# Mutating a nanobody against a putative tail fiber assembly protein

The target was the putative tail fiber assembly protein homolog from lambdoid prophage DLP12, from Xenorhabdus bovienii.

Target sequence: MAEHQKRQLMGIAREKIAPLQDAVDLNIATNTEKSALTEWRKCRVLLNRVDCTTAPNIQWPEQQSVIRRIGS

Starting nanobody, numbered sequentially along the chain: QVQLVESGGGLVQAGGSLRLSCTASGRTSSISATAWFRQAPGKERDRVSAIIFGLGYTWYHDSVKGRFTISRDNAKNTVYLQMNSLKPEDTAVYYCAAIVRDRDNPDTSPKYWGQGTQVTVSS

The two are predicted to dock like this:
């Protein structure tokens, strides 16, 4: 359960990062898109650090990195 | 590996239209974005338009907004640049570039360029 959720959240982060990185690489990204890229990269880092062997006491990234997913 | 071939360039009078094509071959499923650039004599290559497949996002340089339209046909592995209301200032070699995005290394720069197609707009 926890490993599946980590895999799902990592996949979402990668899906958000890729097109934003494309915009940066083409030098067409807006400041909002650059900021979003930074936040999604932070989310990916925090997700990667999640240790699922500590279930049920898993520390999922919440406020700053995930707010956009929840708020959508 | 991805190969890109541009076509559709030529000579056209000011006010006219052309449609450029950028057709990809090889491992095309990993292409995440395609962009058009142009280089006029004595100038650096500059951005014209882009399409980022994952967002459905299109981008246009201010000098071409309202006149140029980028579009994609996935079945043909082709990205088009419809150029309307052409001006002599649009004269350049037009290049197609594709970004191949590795999900494990998303910071990768654009990897593939076409050889270019000449567009000449006469008065």
């Amino acid at each position: 359960m926890a490993e599946h959720q980590k895999r799902q959240l990592m996949g979402i982060a990668r899906e958000k990062i890729a097109p934003l990185q494309d915009a940066v690489d083409l030098n067409i990204a807006t400041n909002t898109e650059k900021s979003a890229l930074t936040e999604w990269r932070k989310c990916r880092v925090l997700l990667n650090r999640v240790d699922c062997t500590t279930a049920p006491n898993i520390q999922w990234p919440e406020q700053q990195s995930v707010i956009r997913r929840i708020g959508s | 590996q991805v190969q890109l071939v541009e076509s559709g360039g030529g000579l056209v009078q000011a006010g006219g239209s052309l449609r450029l094509s950028c057709t990809a071959s090889g491992r095309t499923s990993s292409i995440s974005a395609t962009a058009w650039f142009r280089q006029a004599p004595g100038k650096e290559r500059d951005r014209v338009s882009a399409i980022i497949f994952g967002l459905g996002y299109t981008w246009y340089h201010d000098s071409v907004k309202g006149r140029f339209t980028i579009s994609r046909d996935n079945a043909k592995n082709t990205v088009y640049l419809q150029m309307n209301s052409l001006k002599p200032e649009d004269t350049a070699v037009y290049y197609c570039a594709a970004i191949v995005r590795d999900r494990d290394n998303p910071d990768t720069s654009p990897k593939y360029w076409g050889q270019g197609t000449q567009v000449t707009v006469s008065s």

All structures and outcomes here were computed, and none was tested experimentally.

1. The first candidate combined G54S in the nanobody's CDR2 with N105D, T108R and K111M in CDR3. G54 had grazed target P19, and the others had no consistent partner. The candidate outperformed the starting design in silico and became the reference, the design on which further mutations were made. S54 still grazed P19, M111 brushed target D25 and L26, and binder P106 lost its packing against target I17. Methionine may have suited the nonpolar L26 better than lysine, but its effect could not be separated from the other mutations.

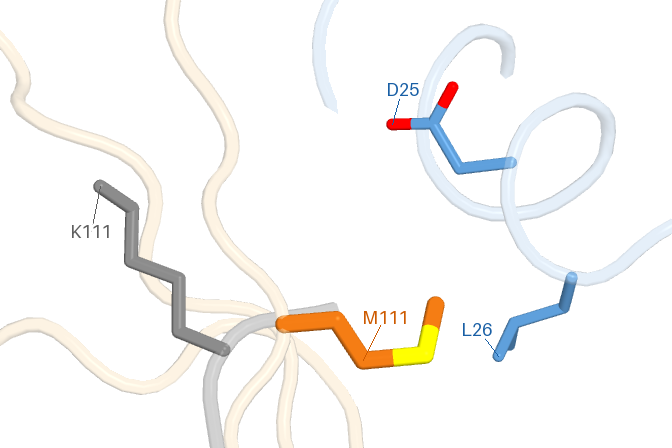
K111M beside target D25 and L26, with the old side chain in gray, the new one in orange and target residues in blue. Throughout, dashed lines are the polar contacts of just the one model drawn; the description keeps to bonds found in a majority of the models.

2. Next came S32D in CDR1 and I52A in CDR2. S32 had hydrogen-bonded to target D22, while I52 lay against the target helix at P19, D22 and A23. The pair was predicted to destabilize the complex severely, and no reliable binding arrangement emerged. Aspartate would have brought a negative charge up to D22, and alanine would have removed much of the nonpolar surface covering the helix. Either could have been responsible.

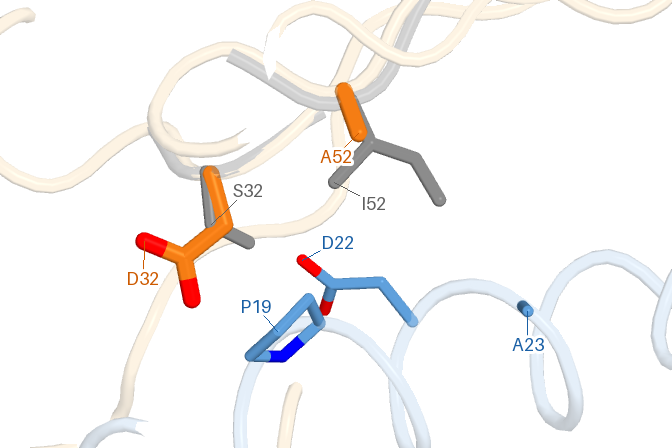
I52A and S32D, superposed on the reference pose, with target P19, D22 and A23.

3. This candidate carried I52N, L55Q, D107P and S109N. In the reference, I52 and L55 both rested on target P19, D107 formed salt bridges with target R41 and R44, and S109 hydrogen-bonded to target D25. It underperformed badly in silico and could not be placed with confidence. Polar amides had replaced aliphatic contacts while proline removed a complementary charge, so the damage may have had several sources.

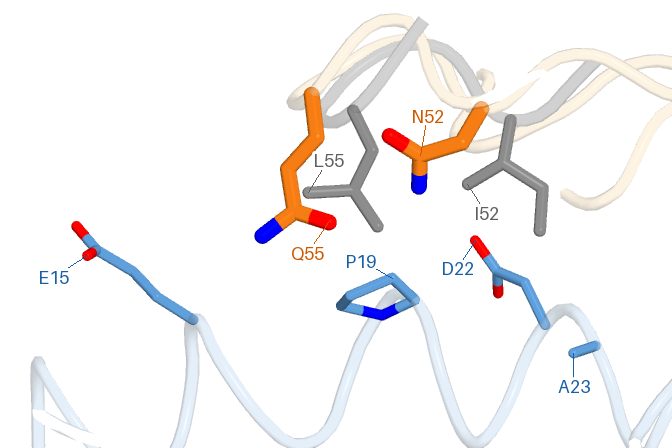
I52N and L55Q near target E15, P19, D22 and A23.

4. R103P changed a CDR3 arginine that only skimmed target R14. Predicted stability was about the same, and the reference was kept. P103 had no persistent target contact, and binder P106 no longer packed against R14. Neither the arginine nor that packing appeared essential.

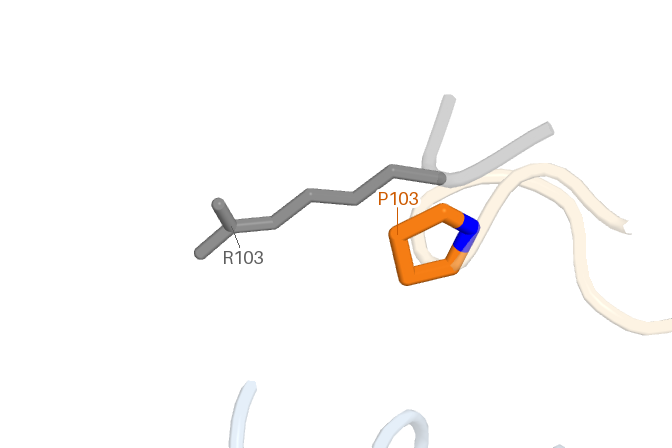
R103P, with no target residue near enough to be drawn.

5. L55R put a charge in place of the CDR2 leucine lying on target P19. The candidate ran level with the reference in silico and was not adopted. R55 sat close to target K16, a like charge, at no evident net cost. Position 55 therefore seemed not to require a hydrophobic residue.

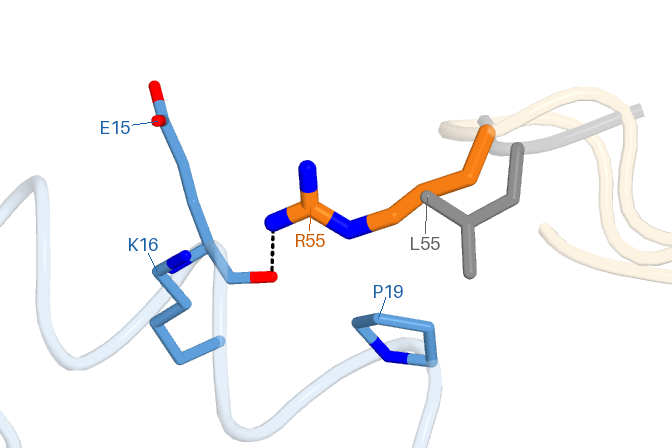
L55R with target E15, K16 and P19.

6. I99F and R101F introduced aromatic rings into CDR3. I99 had packed against target D22 and L26, while R101 ran along target A18 and Q21 and formed salt bridges with D22 and D25. A large destabilization was predicted, leaving the nanobody without a convincing position. Phenylalanine cannot replace arginine's pairing with carboxylates, and a ring at 99 may also have been too bulky.

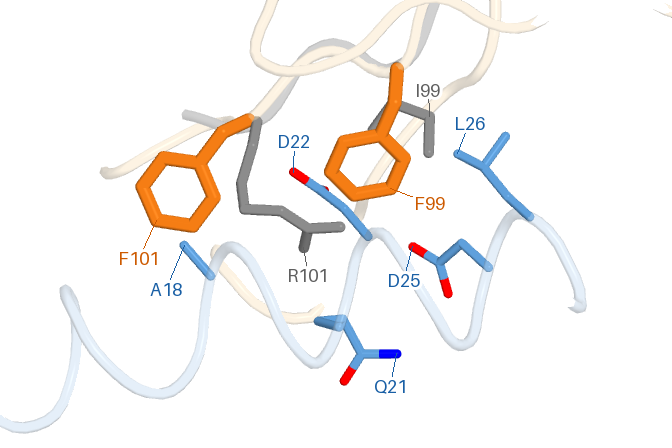
I99F and R101F, overlaid on the reference pose, with target A18, Q21, D22, D25 and L26.

7. I99F was then paired with M111I, changing both the isoleucine on target D22 and L26 and the methionine lightly touching D25 and L26. This candidate underperformed by a wide margin in silico, again with no dependable pose. Because binder R101 was intact here, suspicion fell on crowding by F99, although the branched isoleucine at 111 could have contributed.

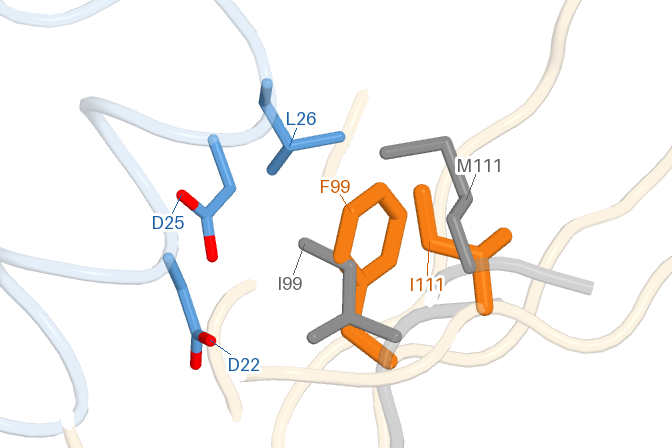
I99F and M111I beside target D22, D25 and L26.

8. S32N and L55M altered the serine bonded to target D22 and the leucine on target P19. Together they were predicted to destabilize the complex, and the binding geometry became uncertain. Since position 55 had accepted arginine, S32N was the likelier cause. The longer amide may not have fitted where a small hydroxyl reached D22.

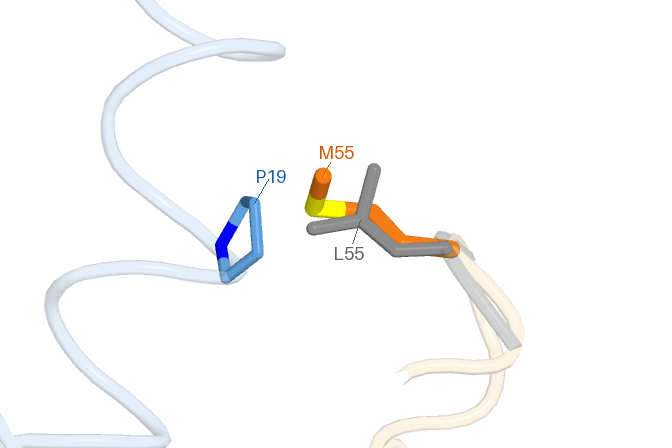
L55M next to target P19.

9. S54G restored the original glycine where serine grazed target P19, and D102N neutralized a CDR3 residue with no regular target partner. Performance in silico was essentially unchanged, so the reference stood. Neither new residue engaged the target consistently, and binder S109 lost its hydrogen bond to target D25. That bond and the serine at 54 both looked dispensable.

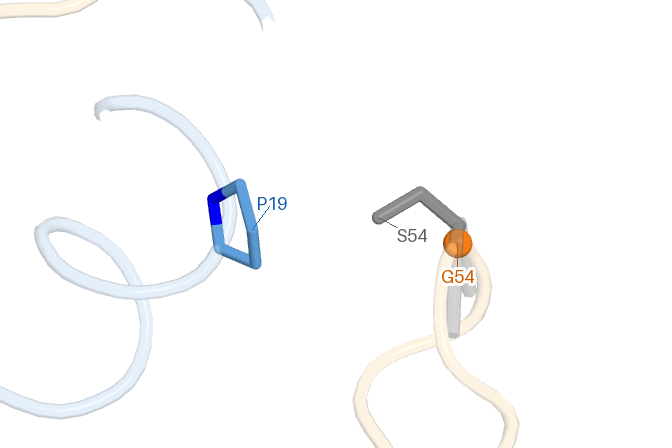
S54G near target P19.

10. A50W, I52V, S54E and Y57F all fell in CDR2. I52 had been seated on target P19, D22 and A23. The rest made only glancing contacts with the target: A50 with L26 and I28, S54 with P19, and Y57 with I28. The combination was predicted to be strongly destabilizing and gave no trustworthy pose. Tryptophan may have overfilled the space at 50, or valine may have covered the helix less well, but no single cause could be assigned.

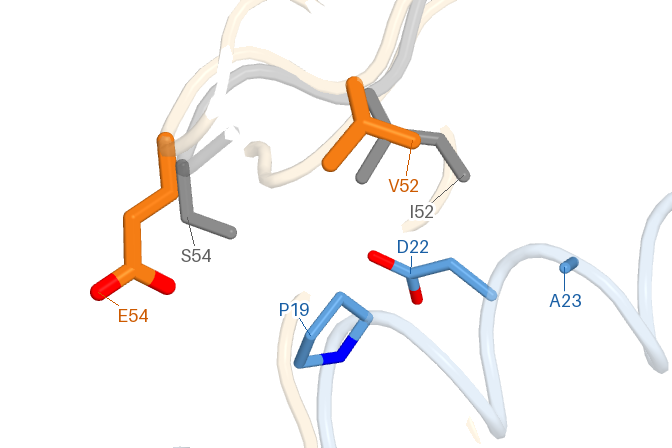
I52V and S54E, placed on the reference pose, with target P19, D22 and A23.

11. P110E replaced a CDR3 proline that had no sustained contact with the target. The mutation was predicted to stabilize the complex, and this candidate became the reference. E110 found no steady partner either, but binder P106 gained packing against target I17 and A18. Proline restricts the backbone, so removing it may have let the loop settle better against the helix.

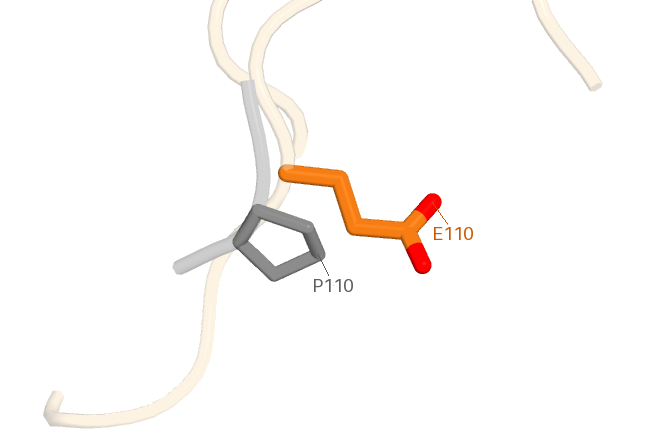
P110E, with no target residue within drawing distance.

12. S32V, Y57T, W59F and D107Y were spread across the three CDRs. S32 had bonded to target D22, Y57 brushed target E33, W59 leaned on target I28, and D107 paired with target R41 and R44. In silico the candidate greatly underperformed the reference, and its placement was unresolved. Losing the hydroxyl at 32 and the charge at 107 were plausible reasons, as was the smaller ring at 59.

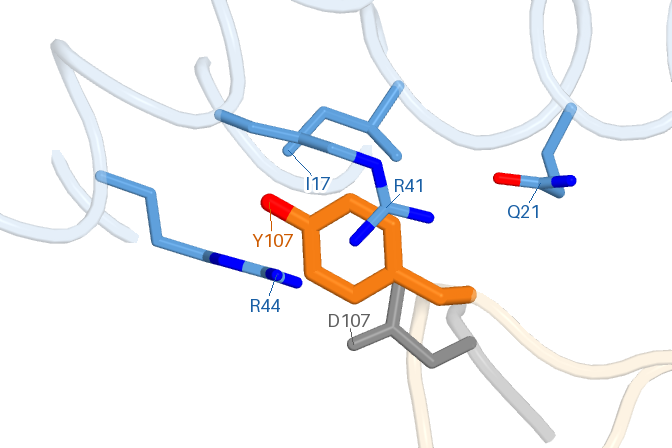
D107Y, superposed on the reference pose, with target I17, Q21, R41 and R44.

13. L55I reshaped the side chain on target P19, and V100D added an acid at a CDR3 position without a consistent target contact. This candidate outperformed the reference in silico and replaced it. I55 kept the packing on P19, D100 stayed unengaged, and binder M111 now packed against target D25. A better fit at 55 or an adjustment of CDR3 could have helped, but the contacts did not distinguish them.

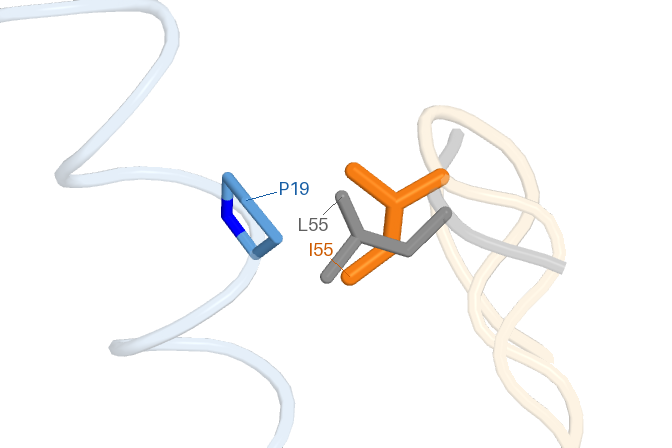
L55I beside target P19.

14. I52T and P106D made two nonpolar positions polar. I52 had covered target P19, D22 and A23, and P106 had covered target R14, I17 and A18. The prediction was a marked destabilization. T52 lost steady contact with the target, and binder I55 came off P19, while D106 retained I17 and formed a salt bridge with target R44. The new ion pair apparently could not make up for the lost packing.

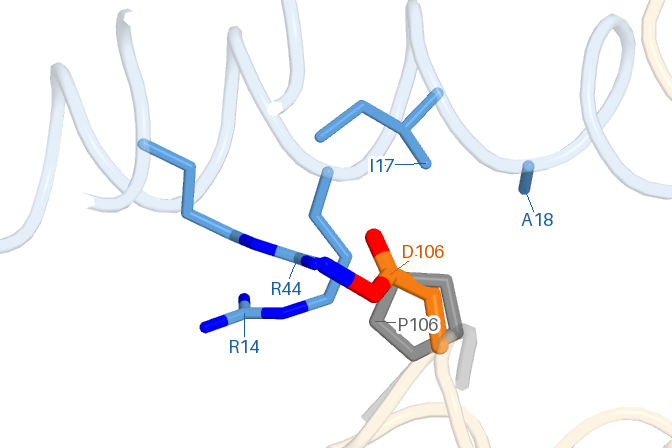
P106D among target R14, I17, A18 and R44.

15. R101Q and P106E changed the arginine paired with target D22 and D25 and the proline on target R14, I17 and A18. The candidate underperformed heavily in silico. Q101 packed against A18 and hydrogen-bonded to its backbone and to D22, but the salt bridges were gone. E106 kept the proline's packing partners and added salt bridges to target R14 and R44, and binder S109 gained a hydrogen bond to D25. Loss of the positive charge at 101 probably outweighed these gains, though the proline may also have helped shape the loop.

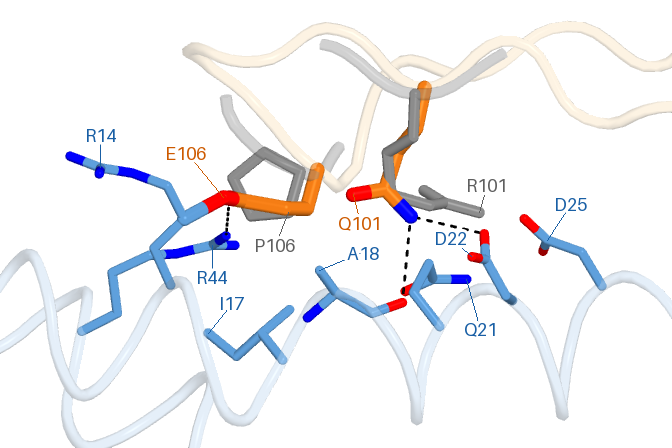
P106E and R101Q with target R14, I17, A18, Q21, D22, D25 and R44.

16. I52F, I55S, D107G and M111T were made together. I52 and I55 had lain on the target helix around P19, D107 had paired with target R41 and R44, and M111 had rested on target D25. They were predicted to destabilize the complex substantially. F52 contacted target D22, A23, L26 and I28 but left P19, S55 and T111 disengaged, and G107 merely brushed target Q21 and R41. Elsewhere in the binder, I99 lost target D22, while R47 reached target I28, D105 paired with target R44 and S109 bonded to target D25. The rearranged contacts seemed a poor exchange for the cover on P19 and the acid at 107.

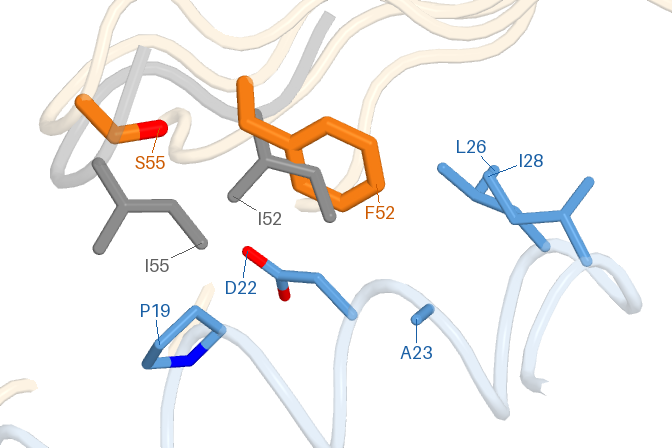
I52F and I55S with target P19, D22, A23, L26 and I28.

The best design was candidate 13, which carried G54S, L55I, V100D, N105D, T108R, P110E and K111M. It far outperformed the starting nanobody in silico, although its interface was predicted with only moderate confidence.

Final sequence: QVQLVESGGGLVQAGGSLRLSCTASGRTSSISATAWFRQAPGKERDRVSAIIFSIGYTWYHDSVKGRFTISRDNAKNTVYLQMNSLKPEDTAVYYCAAIDRDRDDPDRSEMYWGQGTQVTVSS

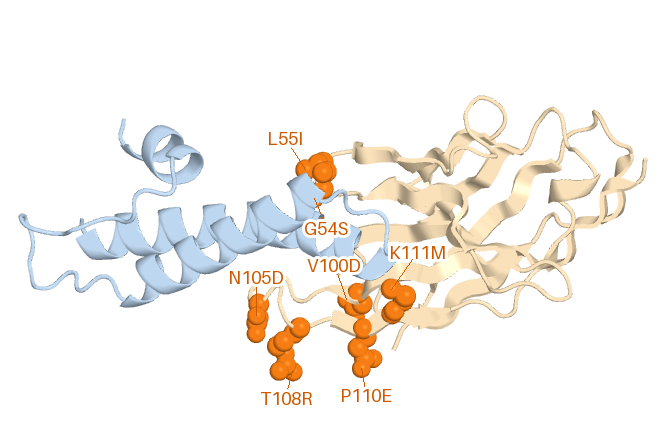
The final complex, with the target in pale blue, the nanobody in pale orange and side chains that differ from the start as orange spheres.

The predictions favored a binder that covered the target's helix with nonpolar side chains and matched the charges around it. On the binder, that meant isoleucine at 52 over target P19, D22 and A23, and isoleucine at 99 against D22 and L26. It also meant a small hydroxyl at 32 for target D22, arginine at 101 for D22 and D25, and an acid at 107 for R41 and R44. Binder P106 covered target R14, I17 and A18, while binder A35 and F37 met target L26, R47 held target N27, and W59 lay on target I28.

The predictions disfavored candidates that replaced binder I52 or S32, put a ring at 99, removed the charge at 101 or 107, or traded P106 for an acid, even when new salt bridges appeared. Those mutations always came in combination, so their individual costs remained inferences. The predicted gains came from leaving this core intact and changing its surroundings, most clearly by replacing the proline at 110 with glutamate.